Scientist: The target is a DUF5666 domain-containing protein from Microvirgula, and the site is a patch of strands and adjoining loops.

Target sequence: MLLIAALAGGLALPAQALPPPQAGQLLNVGADAVVAVRLDAVRRDGPSWTIWATVDEVFRAPLRRGDVIQISGFGGDRAPQVGARLVVALERRGAWWSLPSQDQAFPDSPALRAALRRG

Starting nanobody: QVQLVESGGGLVQAGGSLRLSCAASGSISNLLFMGWYRQAPGKQRELVAAILGVSNINYADSVKGRFTISRDNAKNTVYLQMNSLKPGDTAVYYCNLVFLRGGELAEYWGQGTQVTVSS

Colleague: Numbering is sequential along each chain. The target offers aromatic Trp52 and Trp96, charged Asp40 and Arg43, the strand from Asp67 to Gln70, and a loop carrying Ala95. All structures and binding effects here are computed, not measured.

Scientist: In the binder's CDR2, Leu52 rests on target Val68, Ile69 and Gln70, while Asn56 meets target Asp67 and hydrogen-bonds to Val68's backbone. How do Leu52Pro and Asn56Asp alter recognition?

Colleague: Predicted recognition worsens greatly, with no reliable placement. Proline may distort the loop, and aspartate may repel target Asp67. The parent sequence, our best so far, changes only when a trial improves on it.

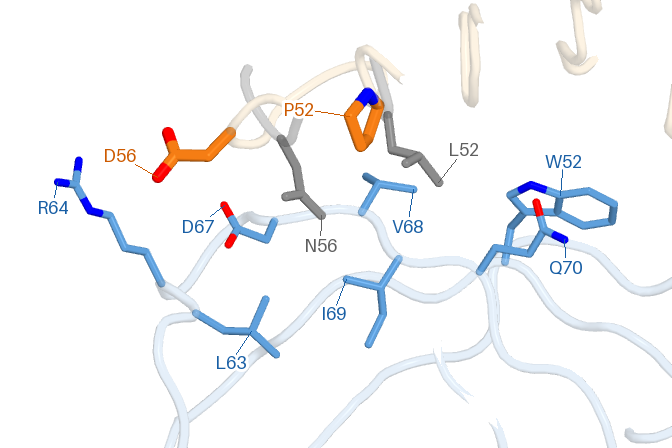
Leu52Pro and Asn56Asp near target Asp67 and Val68, with old side chains gray, new ones orange and target residues blue. The close-ups each come from a single predicted structure, whose polar contacts are dashed; a bond that most other predictions lack is treated as absent in the text.

Scientist: Binder Val54 has no steady contact, and Val98 in CDR3 touches target Trp52. Predict the consequence of Val54Lys and Val98Lys for engagement.

Colleague: Probably stronger engagement, so both are kept. Lys54 stays free, while Lys98 lies against target Trp52, perhaps using its long hydrocarbon stem, despite the like charge of target Arg43. Binder Phe33 and Tyr37 now reach target Trp96, and binder Leu105 reaches Arg43, which may offset that repulsion.

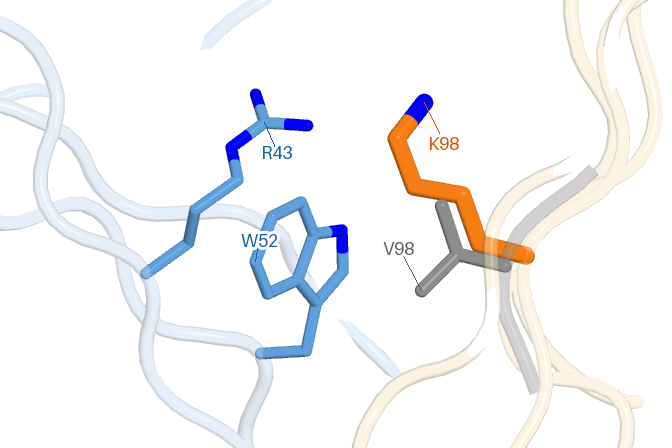
Val98Lys beside target Arg43 and Trp52.

Scientist: Binder Asn56 holds the target strand, and Leu105 covers target Ala41, Arg43 and Trp52. What happens to affinity with Asn56Asp and Leu105Val?

Colleague: Predicted affinity falls sharply, and the docking becomes uncertain. Aspartate may again repel target Asp67, while valine may be too short to span leucine's patch.

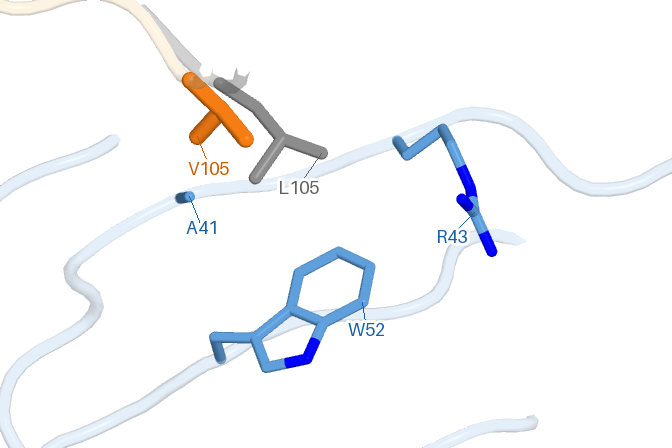
Leu105Val overlaid on the parent pose, near target Ala41, Arg43 and Trp52.

Scientist: Binder Leu31 and Met34 in CDR1 lack steady contacts, and Leu52 sits on target Val68 through Gln70. Evaluate Leu31Ile, Met34Arg and Leu52Tyr.

Colleague: Modelled affinity increases greatly, and all three join the parent sequence. Tyr52 touches target Trp52, Val68, Gln70 and Ala95, hydrogen-bonding to Gln70 and Ala95's backbone. Binder Tyr59 gains a backbone-to-backbone bond with Ala95, though binder Phe33 and Tyr37 leave target Trp96. Tyrosine's ring and hydroxyl plausibly suit this partly polar surface. Ile31 and Arg34 make no steady contact but could contribute indirectly.

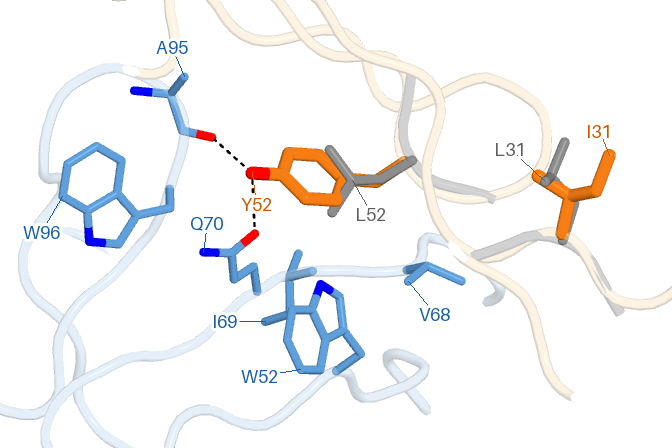
Leu52Tyr and Leu31Ile, with target Trp52, Gln70 and Ala95.

Scientist: Binder Asn56 bonds to target Val68, and Leu100 grazes target Asp40 and Ala41. Could you help me understand how Asn56Tyr and Leu100Asp affect recognition?

Colleague: Recognition is predicted to suffer badly. The binder sits differently, with Tyr56 on target Ala41 and Asp100 disengaged. The ring may not fit asparagine's place, and aspartate may avoid target Asp40.

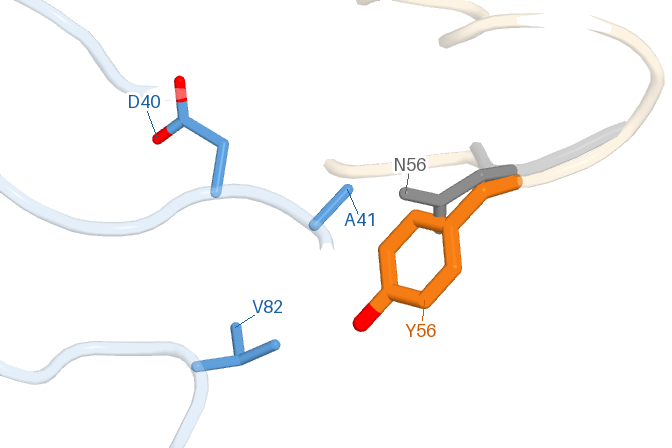
Asn56Tyr near target Asp40 and Ala41, with the old binder overlaid on the new pose.

Scientist: Binder Gly53 brushes target Val68, and Leu105 spans target Ala41, Arg43 and Trp52. How do Gly53Asn and Leu105Phe alter recognition?

Colleague: Computed recognition worsens greatly, leaving no dependable arrangement. Both mutations add bulk, possibly where there is little room.

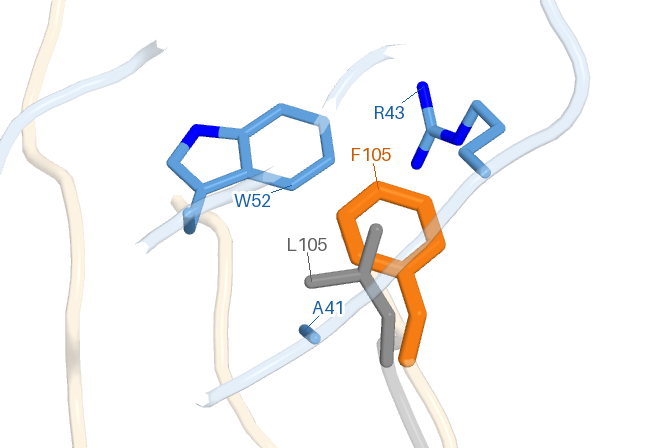
Leu105Phe overlaid on the parent pose, beside target Ala41, Arg43 and Trp52.

Scientist: Binder Tyr52 bonds to target Gln70 and Ala95, and Lys98 leans on target Trp52. What do you predict for Tyr52Leu and Lys98Asp?

Colleague: Probably much weaker engagement, with the placement unresolved. Leucine cannot make tyrosine's side-chain hydrogen bonds. Aspartate might seem to complement target Arg43, but it lacks lysine's long stem for packing.

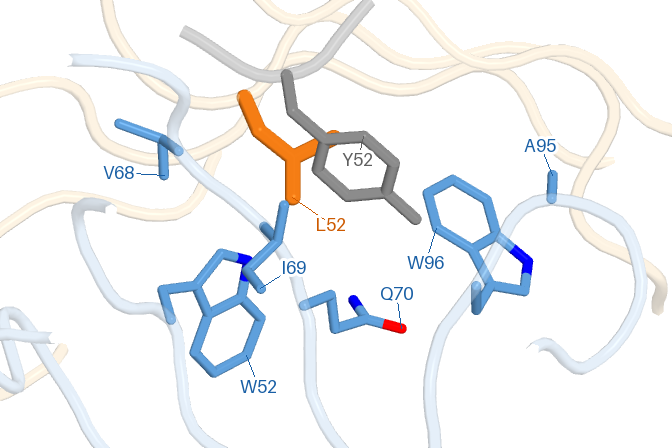
Tyr52Leu among target Trp52, Val68, Gln70 and Ala95.

Scientist: Binder Leu32 contacts target Trp52, and Gly53 skims target Val68. What happens to affinity with Leu32Tyr and Gly53Ser?

Colleague: Expected affinity falls steeply, and no convincing complex emerges. Tyrosine may crowd the tryptophan, or serine may restrict a turn that needs glycine.

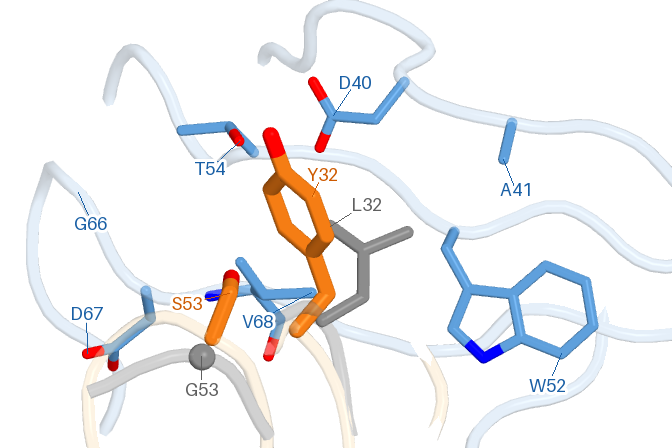
Leu32Tyr and Gly53Ser overlaid on the parent pose, near target Trp52 and Val68.

Scientist: Binder Tyr52 and Lys98 both touch target Trp52. Evaluate the effect of Tyr52Leu with Lys98Gly.

Colleague: Predicted affinity decreases greatly. Leu52 reaches only target Val68 and Ile69, and Gly98 has no steady partner. Binder Tyr59 loses its bond to target Ala95, and Leu105 leaves target Arg43. New contacts from binder Leu32 to target Val68 and binder Phe33 to target Trp52 apparently cannot compensate.

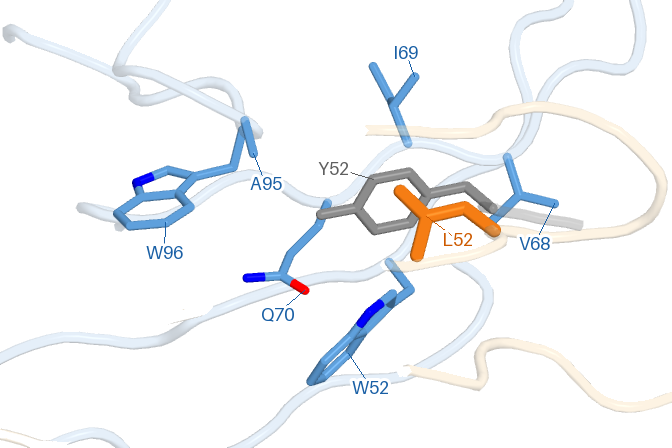
Tyr52Leu beside target Val68, Ile69 and Gln70.

Scientist: Binder Asn56 lies against target Asp67, and Glu107 forms a salt bridge with target Arg43. I wonder how Asn56Tyr and Glu107Gly affect recognition.

Colleague: Modelled recognition suffers severely, without a trustworthy pose. Glycine cannot form the salt bridge, and tyrosine probably disrupts the hydrogen bond to the target strand.

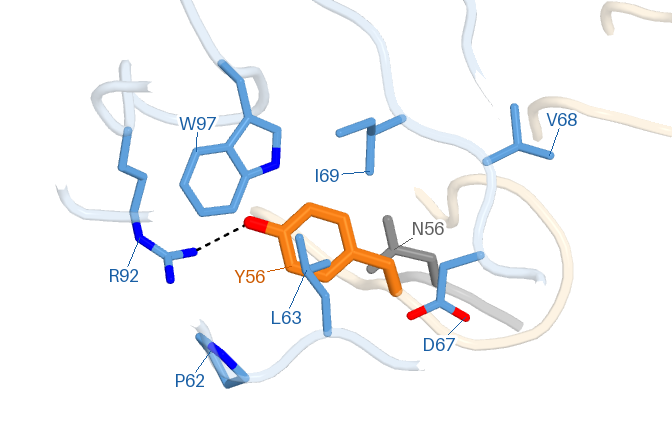
Asn56Tyr near target Leu63, Asp67 and Val68.

Scientist: Binder Asn58 touches target Ala95, and Leu100 just reaches target Asp40 and Ala41. How do Asn58Gln and Leu100Trp alter recognition?

Colleague: Predicted recognition becomes far worse. Gln58 keeps Ala95 and hydrogen-bonds to target Arg92, while Trp100 settles on Ala41. However, the binder shifts, its Tyr59 losing the backbone bond and its Leu105 leaving Ala41. The larger side chains may gain contacts at the expense of better ones.

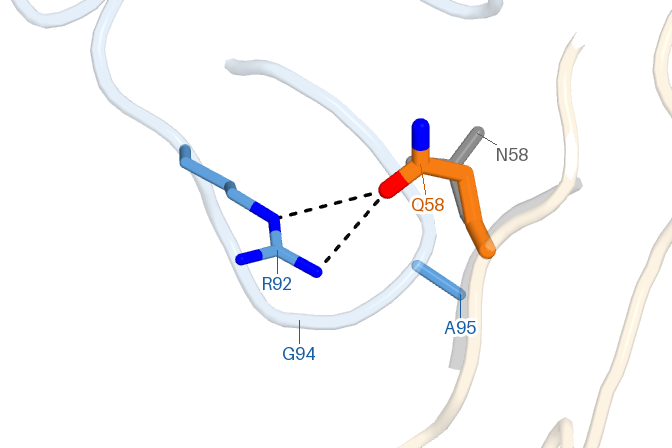
Asn58Gln beside target Arg92, Gly94 and Ala95.

Scientist: Binder Leu32 meets target Trp52, Phe33 grazes target Gln70, and Asn56 bonds to target Val68. Predict the consequence of Leu32Pro, Phe33Val and Asn56Glu.

Colleague: Probably far weaker engagement, with no settled docking. Proline could bend CDR1, and glutamate could repel target Asp67. Valine's share cannot be separated.

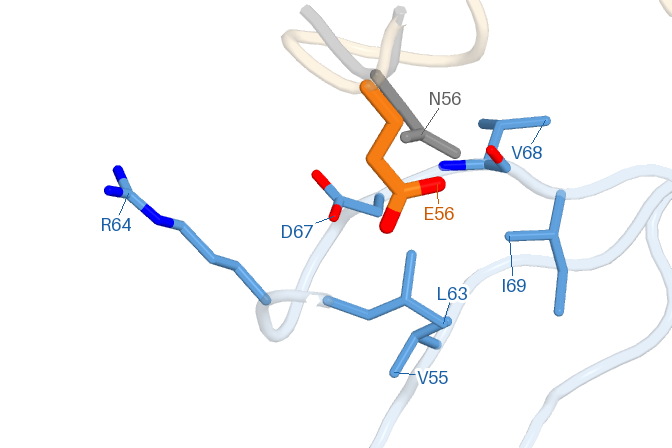
Asn56Glu overlaid on the parent pose, near target Arg64, Asp67 and Val68.

Scientist: Binder Tyr59 pairs backbones with target Ala95, and Leu105 covers the patch around target Arg43. What happens with Tyr59Phe and Leu105Tyr?

Colleague: Computed affinity falls sharply, and the binder's position is unclear. Phenylalanine could preserve a backbone bond, so I suspect crowding by Tyr105, though the trial doesn't isolate it.

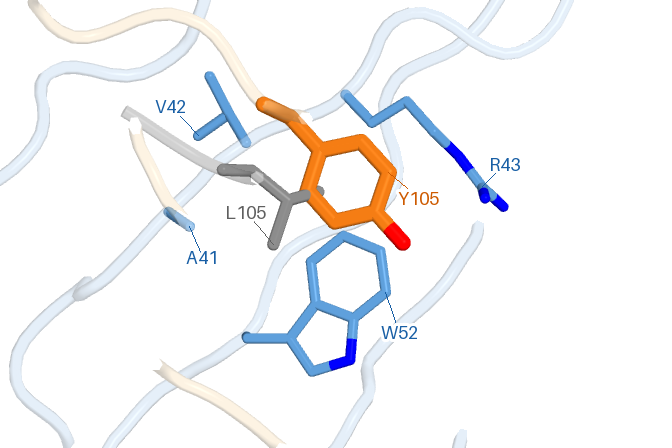
Leu105Tyr beside target Ala41, Arg43 and Trp52.

Scientist: Take those same contacts, plus binder Leu100's light touch on target Asp40 and Ala41. Evaluate Tyr59Arg, Leu100Lys and Leu105Ile.

Colleague: Expected affinity decreases greatly, with no reliable contacts to explain why. Isoleucine's different branching may fit poorly, but either new positive charge could also matter.

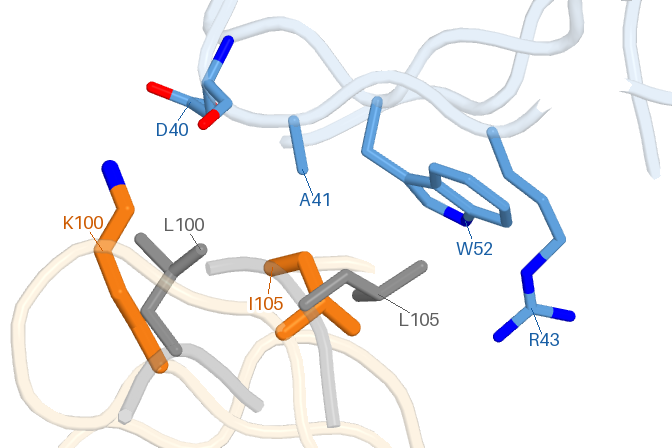
Leu105Ile and Leu100Lys overlaid on the parent pose, near target Asp40, Arg43 and Trp52.

Scientist: Binder Leu32 rests on target Trp52, while Gly53 and Leu100 brush target Val68 and Asp40, respectively. Help me understand the effect of Leu32Ile, Gly53Glu and Leu100Thr.

Colleague: Predicted recognition suffers greatly, and the binder docks differently. Ile32 touches target Trp52 and Trp96, and Thr100 grazes the latter. Glu53 forms a salt bridge with target Arg43 and hydrogen bonds with target Trp52 and Gln70. These attractive contacts may simply replace a better arrangement that cannot accommodate glutamate.

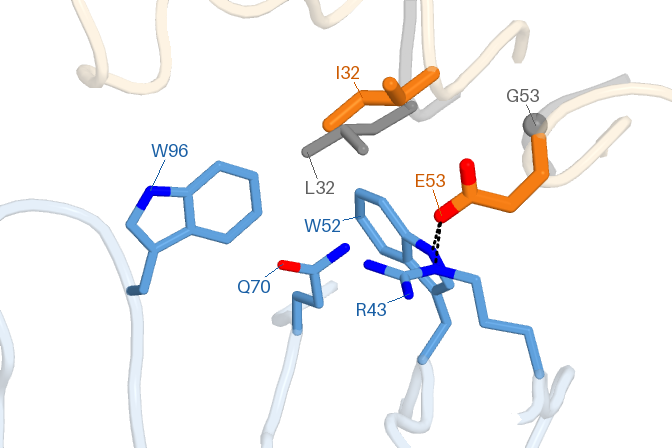
Leu32Ile and Gly53Glu near target Arg43, Trp52 and Trp96, with the old binder overlaid on the new pose.

Scientist: Binder Phe33 skims target Gln70, and Asn58 contacts target Ala95. How do Phe33Val and Asn58Gly alter recognition?

Colleague: Predicted recognition improves, and both enter the parent sequence. Val33 only brushes target Trp52, and Gly58 hardly reaches Ala95. The contacts don't explain the gain, though smaller residues might ease crowding.

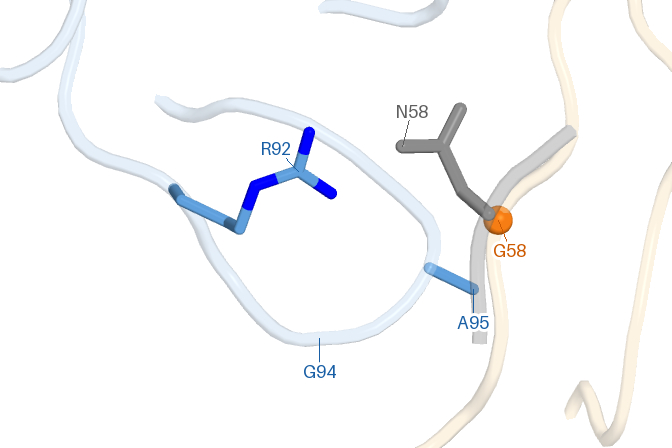
Asn58Gly beside target Arg92, Gly94 and Ala95.

Scientist: Binder Asn56 bonds to target Val68, while Gly58 and Leu100 lightly touch target Ala95 and Asp40, respectively. What do you predict for Asn56Gly, Gly58Trp and Leu100Val?

Colleague: Probably much weaker engagement. Gly56's backbone bonds to target Asp67, and Val100 meets Asp40. Trp58 covers target Gly94 and Ala95, bonding to Gly94's backbone. But binder Leu47 loses target Ala95 and Trp96, and Tyr52 loses its bond to target Gln70. Tryptophan may wedge that side of the interface apart.

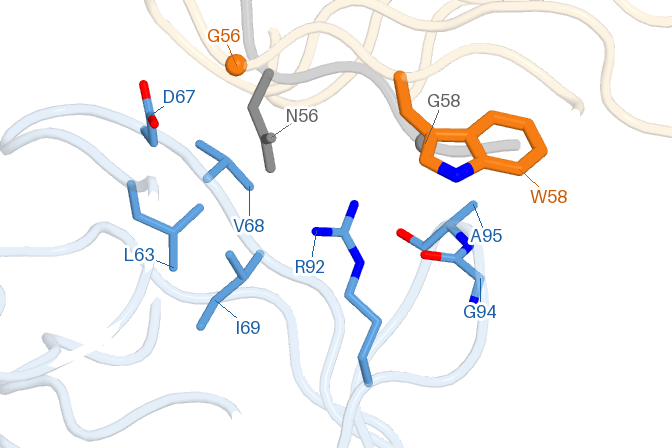
Asn56Gly and Gly58Trp near target Asp67, Gly94 and Ala95.

Scientist: Which design is best overall?

Colleague: The one carrying Leu31Ile, Phe33Val, Met34Arg, Leu52Tyr, Val54Lys, Asn58Gly and Val98Lys. It is predicted to bind far better than the start, through a confidently modelled interface.

Its sequence: QVQLVESGGGLVQAGGSLRLSCAASGSISNILVRGWYRQAPGKQRELVAAIYGKSNIGYADSVKGRFTISRDNAKNTVYLQMNSLKPGDTAVYYCNLKFLRGGELAEYWGQGTQVTVSS

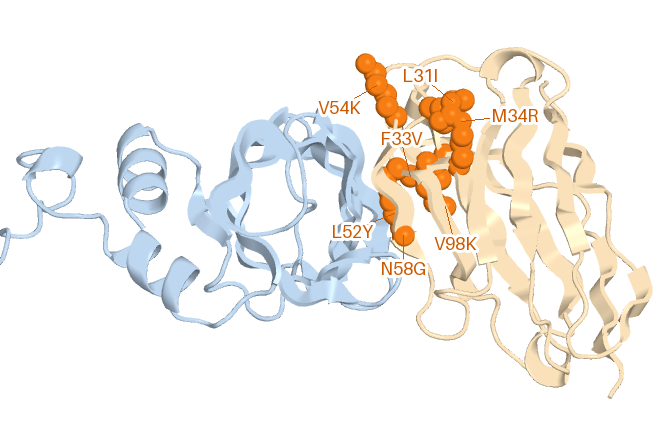
The final complex, with target pale blue, binder pale orange and side chains that differ from the start as orange spheres.

Scientist: What does this target want from a binder?

Colleague: In CDR2, the predictions favor Tyr52, whose ring and hydroxyl combine packing around target Trp52 with hydrogen bonding, and compact, neutral Asn56 against target Val68's backbone. Binder Ser55 bonds to target Arg64, Tyr59 pairs backbones with target Ala95, and framework Leu47 covers target Ala95 and Trp96. Binder Leu32 rests on target Asp40.

In CDR3, they favor long Lys98 and aliphatic Leu105 on target Trp52, with acidic Glu107 opposite target Arg43.

They also favor keeping binder positions 53 and 58 small, and avoiding acids or rings at 56, rings or beta-branching at 105, and proline at 32 or 52. Because the mutations come in groups, each of these preferences remains an inference.